Engineer: A tyrosine on a helix sits at the centre of this site. What are the predictions for a helical minibinder built around it?

The target, a GIY-YIG nuclease family protein from Anaerococcus: MAGYFYIMACESNTTIYKGSTDDIIRRAYEHKYHLIPGSFSDTYNTTKLVYYEYYEDITDARGREAQVSKWSRAKKNKLISKMNPGWEDLYWDLI

The starting binder, 64 residues: SMLEEFLAWLEELLEALKRRRRELKRSGDDSEAARAELAFVERPLREARFVRRYVRRRLAEMAQ

Backbone model:
């Protein structure tokens, strides 16, 4: 059962949200268009998909999410910038 | 494919939103709360239509 670790950001890149999912296209759509009422993304407008990693086993994606949760914001920013230096919305590349 | 599965989900979302819009209009409730709920349906409806068009174009490109 495959899964993804991912990071969402708001337009200014000042607020980020991380998560894991077995359906990155649907989940990113839900965040982007506020289909998760009361969620962090609904409140803070983290609507850009700025980073993701694929795993053949979703439990590894969940483990990655837990690992990254312990990092400083600066370290998270470095992870994102290494693969996505412009912090572009990658959603449109997925679809 | 994952994109085809997403398109199917998006079509179901569109149908659910259209159904909700019809229910709200048919109720005849013109309260401020009812108008706000209708607006909360209209925006995701427009957004889903845009994304569906994008996905359909991508699938057509991949089929070439």
């Amino acid at each position: 059962m495959a899964g993804y670790f991912y990071i969402m950001a708001c337009e200014s890149n000042t607020t980020i949200y991380k998560g894991s999912t077995d359906d990155i296209i649907r989940r990113a759509y839900e965040h982007k268009y506020h289909l998760i009422p009361g969620s962090f993304s609904d409140t803070y407008n983290t609507t850009k998909l700025v980073y993701y990693e694929y795993y053949e086993d979703i439990t590894d994606a969940r483990g990655r999410e837990a690992q990254v949760s312990k990092w400083s914001r600066a370290k998270k920013n470095k992870l994102i910038s290494k693969m996505n230096p412009g912090w572009e919305d990658l959603y449109w590349d997925l679809i | 494919s994952m994109l085809e599965e997403f398109l199917a989900w998006l079509e179901e979302l569109l149908e659910a939103l259209k159904r909700r819009r019809r229910e709200l209009k048919r109720s005849g409730d013109d309260s401020e709360a009812a108008r706000a709920e209708l607006a909360f349906v209209e925006r995701p409806l427009r957004e889903a239509r845009f994304v569906r068009r994008y996905v359909r174009r991508r699938l057509a490109e991949m089929a070439q």

Analyst: All structures and binding effects here are computed, so they are plausible guesses rather than measurements. That tyrosine is the target's Tyr29, surrounded by Phe6, Trp9 and Leu10 from the binder's first helix and Ala48 and Val51 from its second. The second helix also covers the target's Tyr33, Trp92 and Ile95.

Engineer: What does Leu3→Phe in the binder do?

Analyst: Predicted affinity falls sharply. Leucine rests against the target's terminal Ile95, whereas the phenylalanine variant cannot be placed reliably. The ring may be too bulky there.

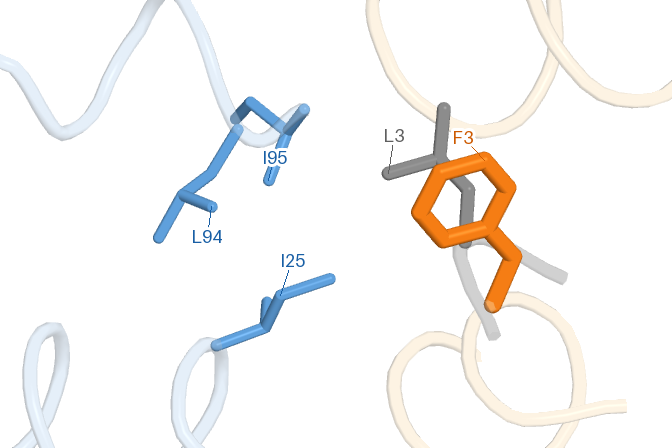
Leu3→Phe near the target's Ile25, Leu94 and Ile95, with the old side chain gray, the new one orange and target residues blue. The close-ups each come from a single predicted structure, whose polar contacts are dashed; the text goes by what most predictions agree on, which may be fewer bonds.

Engineer: And Pro44→Trp/Ala48→Tyr?

Analyst: There is a large decrease in predicted affinity. Pro44 only grazes the target's Tyr29, while Ala48 hydrogen-bonds to it through the backbone. With both aromatics the docking is uncertain, perhaps from crowding.

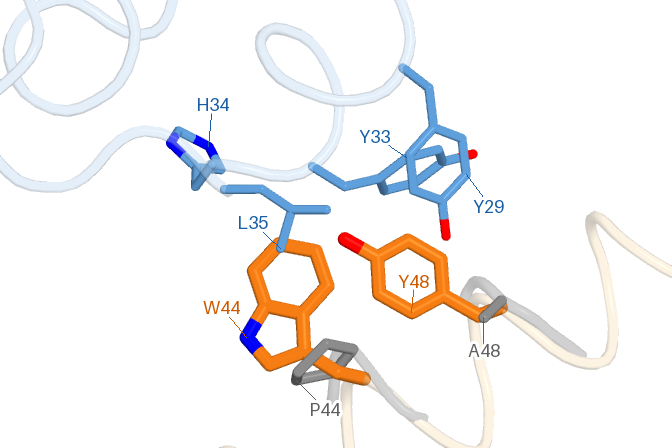
Pro44→Trp/Ala48→Tyr overlaid on the incumbent's pose, with the target's Tyr29, Tyr33, His34 and Leu35.

Engineer: How does Phe50→Met/Arg58→Leu fare?

Analyst: Predicted affinity falls steeply. Phe50 lies against the target's Trp92, and Arg58 hydrogen-bonds to the backbone of the target's Ile95. A leucine side chain cannot make that bond, but no dependable complex emerges, and either change could be responsible.

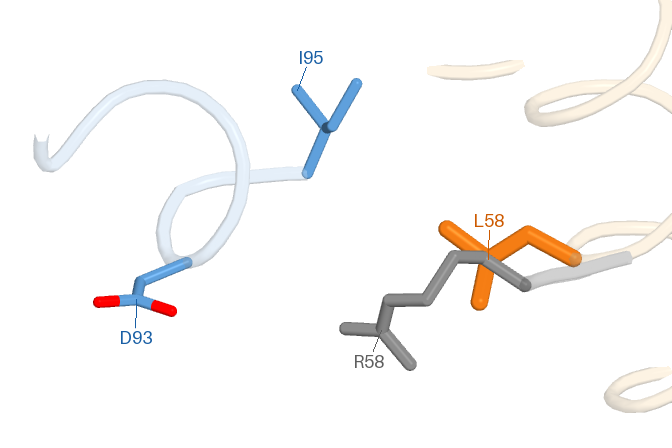
Arg58→Leu beside the target's Asp93 and Ile95.

Engineer: What about Trp9→Tyr/Arg58→Lys?

Analyst: Predicted affinity decreases. Tyr9 keeps tryptophan's contacts with the target's Arg26 and Tyr29 but misses Glu30. Lys58 loses the hydrogen bond to the target's Ile95 and scarcely reaches it, and the binder's Tyr54 loses its bond to the target's Trp92. Keeping aromaticity and charge is apparently not enough.

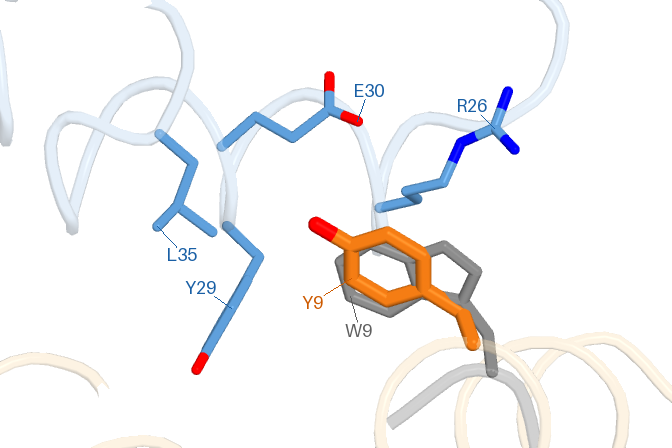
Trp9→Tyr with the target's Arg26, Tyr29, Glu30 and Leu35.

Engineer: What comes of Phe6→Tyr/Tyr54→His?

Analyst: A large fall in predicted affinity. Phe6 nestles among the target's Ile25, Arg26 and Tyr29, and Tyr54 spans its Trp92 and Ile95. The variant's placement is unresolved; burying a hydroxyl could be costly, or histidine could be too short.

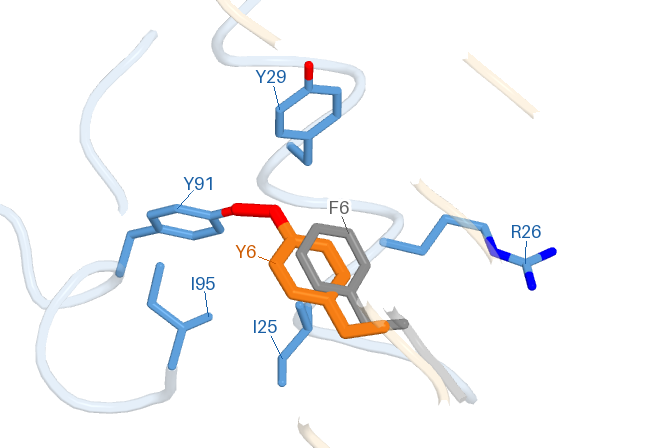
Phe6→Tyr among the target's Ile25, Arg26, Tyr29, Tyr91 and Ile95.

Engineer: And Val51→Trp?

Analyst: Predicted affinity decreases greatly. Valine fits against the target's Tyr29 and Tyr33, where there is probably no room for an indole. The variant finds no convincing binding position.

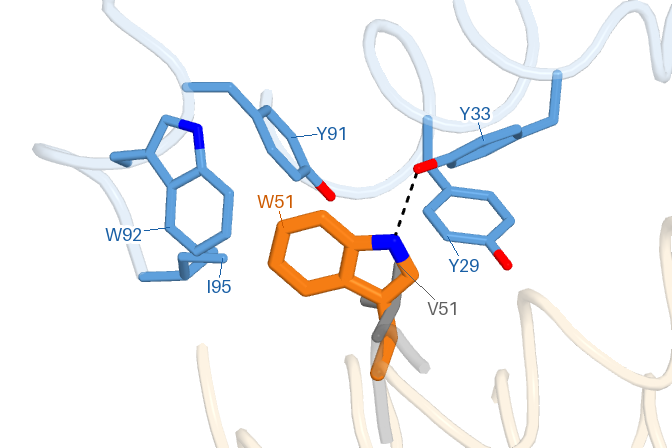
Val51→Trp near the target's Tyr29, Tyr33 and Trp92.

Engineer: What does Leu10→Lys do?

Analyst: Here predicted affinity falls a long way. Leucine gives the target's Tyr29 a nonpolar neighbour, and with lysine the complex is ill defined. Partly burying a charge is a likely cost.

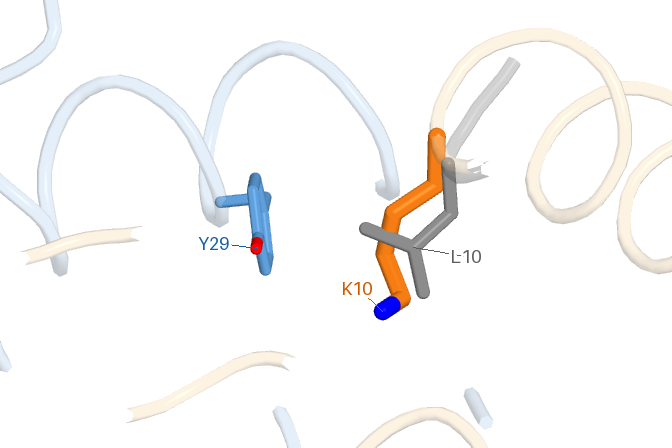
Leu10→Lys beside the target's Tyr29.

Engineer: How about Trp9→Asp?

Analyst: Predicted affinity decreases sharply. Tryptophan stretches across the target's Arg26, Tyr29 and Glu30, while aspartate yields no trustworthy arrangement. It presumably gives up that broad cover and may repel Glu30.

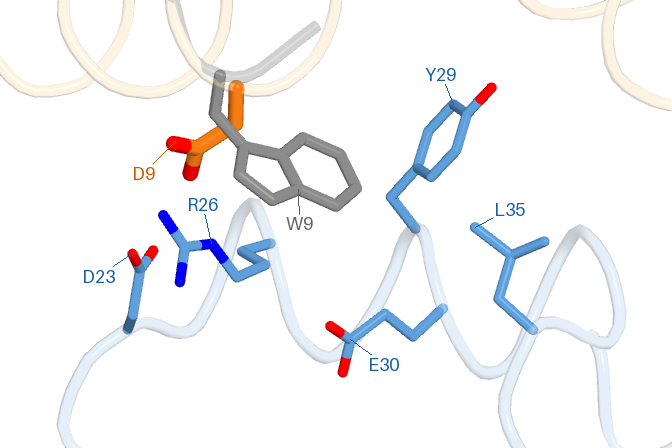
Trp9→Asp overlaid on the incumbent's pose, with the target's Asp23, Arg26, Tyr29, Glu30 and Leu35.

Engineer: And the round with Pro44→Ile/Glu47→Val?

Analyst: It brings a steep fall in predicted affinity. Pro44 skims the target's Tyr29 and Glu47 leans on its Tyr33. The variant docks unreliably, possibly because branched hydrophobic side chains suit this edge poorly.

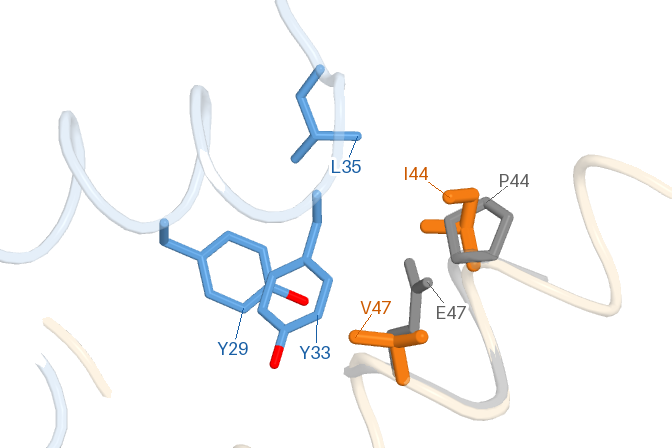
Pro44→Ile/Glu47→Val overlaid on the incumbent's pose, with the target's Tyr29, Tyr33 and Leu35.

Engineer: What about Tyr54→Arg?

Analyst: Predicted affinity rises, and this variant replaces the starting design as the incumbent. Like tyrosine, arginine lies along the target's Trp92 and Ile95 and hydrogen-bonds to the Trp92 backbone, while the binder's Ala48 loses its bond to the target's Tyr29. These contacts do not explain the gain, though a positive charge may suit the target's acidic C-terminal end.

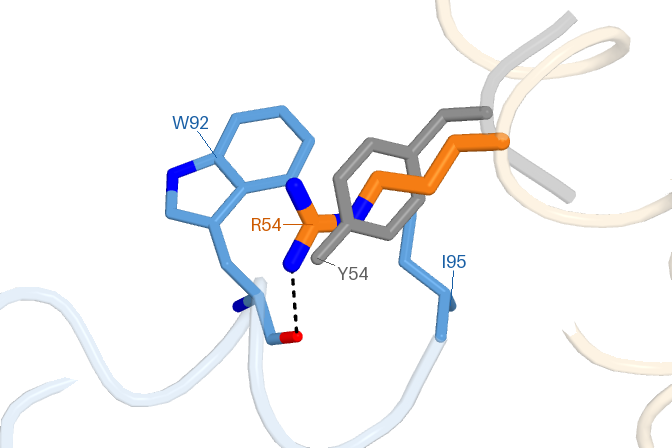
Tyr54→Arg with the target's Trp92 and Ile95.

Engineer: From there, how does Phe6→Trp/Arg54→Phe fare?

Analyst: Predicted affinity falls heavily, and the binding geometry is uncertain. Tryptophan may overfill Phe6's place by the target's Ile25, Arg26 and Tyr29, and Phe54 cannot supply arginine's hydrogen bond. The effects cannot be separated.

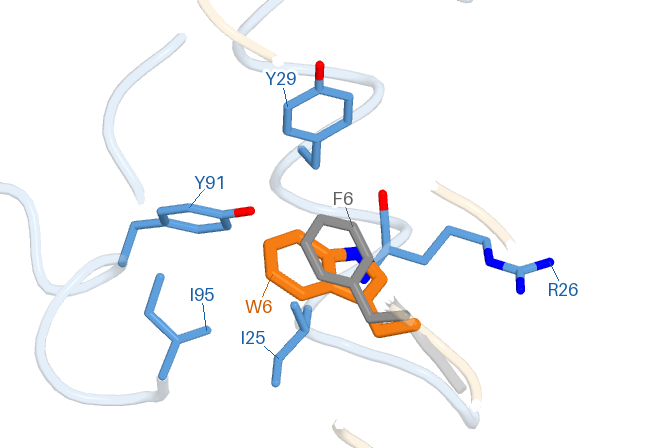
Phe6→Trp among the target's Ile25, Arg26, Tyr29, Tyr91 and Ile95.

Engineer: And Glu5→Arg/Glu47→Asn?

Analyst: Predicted affinity increases, so both changes join Arg54 in the incumbent. Glu5 has no steady partner, but Arg5 forms a salt bridge with the target's loop residue Asp23. Asn47 rests on the target's Tyr33 as glutamate does. The binder's Ala48 regains its hydrogen bond, and Met2 loses a contact with the target's Tyr4. The salt bridge is an appealing explanation, but it is never tested alone.

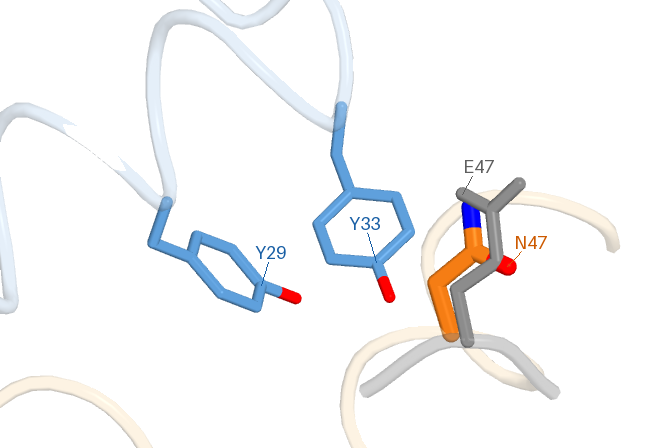
Glu47→Asn beside the target's Tyr29 and Tyr33.

Engineer: What does Leu3→Ala do?

Analyst: The decrease in predicted affinity is large. In the incumbent, leucine bridges the target's Ile25 and Ile95; alanine merely brushes Ile25. The binder's Val55 also leaves Ile95, although Val51 picks up the target's Trp92. Since phenylalanine fares badly too, the position seems to need a mid-sized hydrophobe.

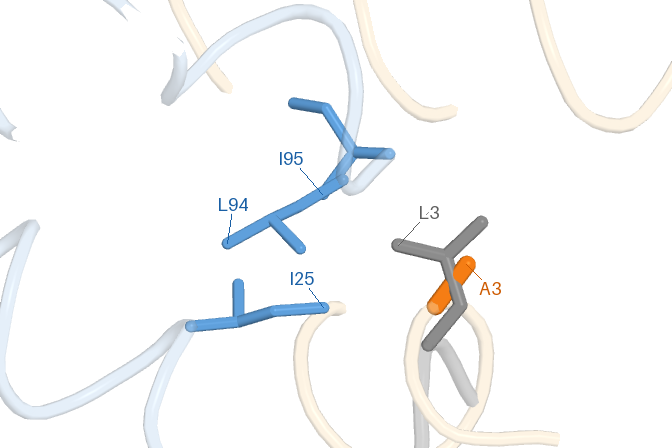
Leu3→Ala near the target's Ile25, Leu94 and Ile95.

Engineer: How about Met2→Asp/Leu13→Trp?

Analyst: Predicted affinity falls. Met2 sits against the target's Ile25, whereas Asp2 hardly meets it or Tyr4. Position 13 trades the target's Tyr29 for Leu35, and Trp9 slips off the target's Glu30. Thinner nonpolar cover from either change could account for it.

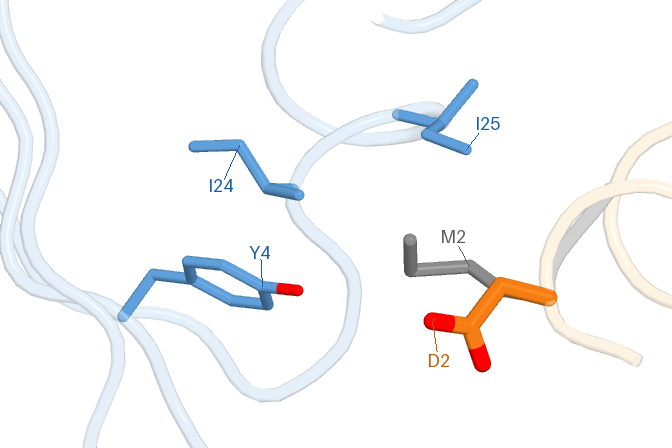
Met2→Asp with the target's Tyr4, Ile24 and Ile25.

Engineer: And Phe6→Met/Asn47→Ile?

Analyst: Predicted affinity decreases steeply, leaving no well-defined complex. Flexible methionine may be a poor substitute for a flat ring against the target's Ile25, Arg26 and Tyr29, or isoleucine may suit its Tyr33 less than asparagine does.

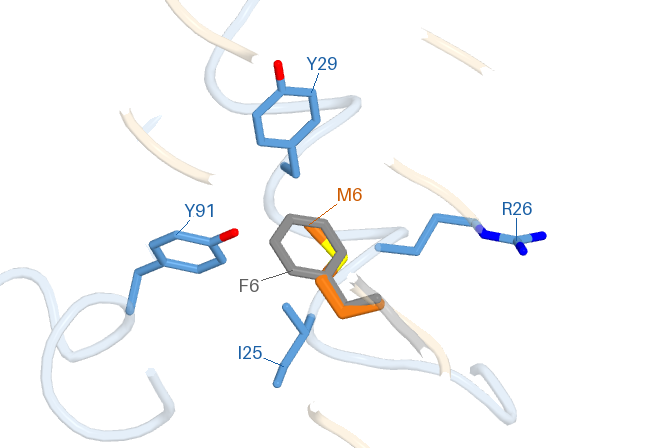
Phe6→Met among the target's Ile25, Arg26, Tyr29 and Tyr91.

Engineer: What comes of Pro44→Gln?

Analyst: Predicted affinity rises, and the change is kept. Where proline only grazes the target's Tyr29, glutamine hydrogen-bonds to its Tyr33 backbone and lies against Leu35. The binder's Leu13 and Phe40 gain the target's Leu35 and Pro37 respectively, and Arg54 adds a bond to the target's Ile95 backbone. Glutamine's polar reach probably helps, and removing proline may steady the helix. Trp9 again loses the target's Glu30, so that contact looks dispensable.

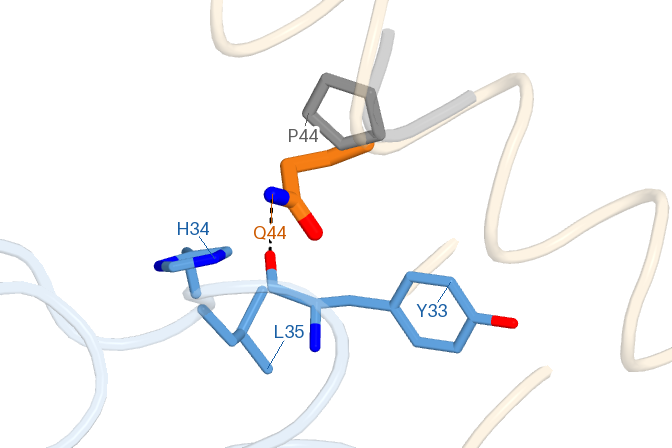
Pro44→Gln beside the target's Tyr33, His34 and Leu35.

Engineer: Which design is best overall?

Analyst: The one carrying Glu5→Arg/Pro44→Gln/Glu47→Asn/Tyr54→Arg, with a confidently modelled interface and predicted affinity far above the start.

Its sequence: SMLERFLAWLEELLEALKRRRRELKRSGDDSEAARAELAFVERQLRNARFVRRRVRRRLAEMAQ

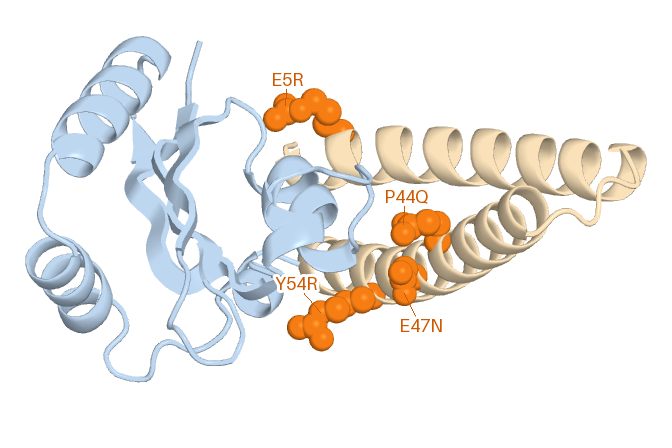
The whole final complex, with the target pale blue, the binder pale orange and side chains that differ from the start as orange spheres.

Engineer: So what does this target want from a binder?

Analyst: The predictions favor a closely fitted nonpolar core over the target's Ile25, Tyr29, Tyr33 and Ile95: leucine at binder positions 3 and 10, a broad tryptophan at 9 and a compact valine at 51. Phe6, Ala48, Phe50 and Arg58 also look worth keeping, though they are only changed in pairs.

Around that core, the predictions favor long polar side chains that reach the target's backbone, namely Gln44 and Arg54, along with the pairing of Asn47 and an Arg5 facing the target's Asp23. They argue against enlarging the core's snug side chains, shrinking Leu3, or putting charge at positions 9 and 10 beside the central tyrosine.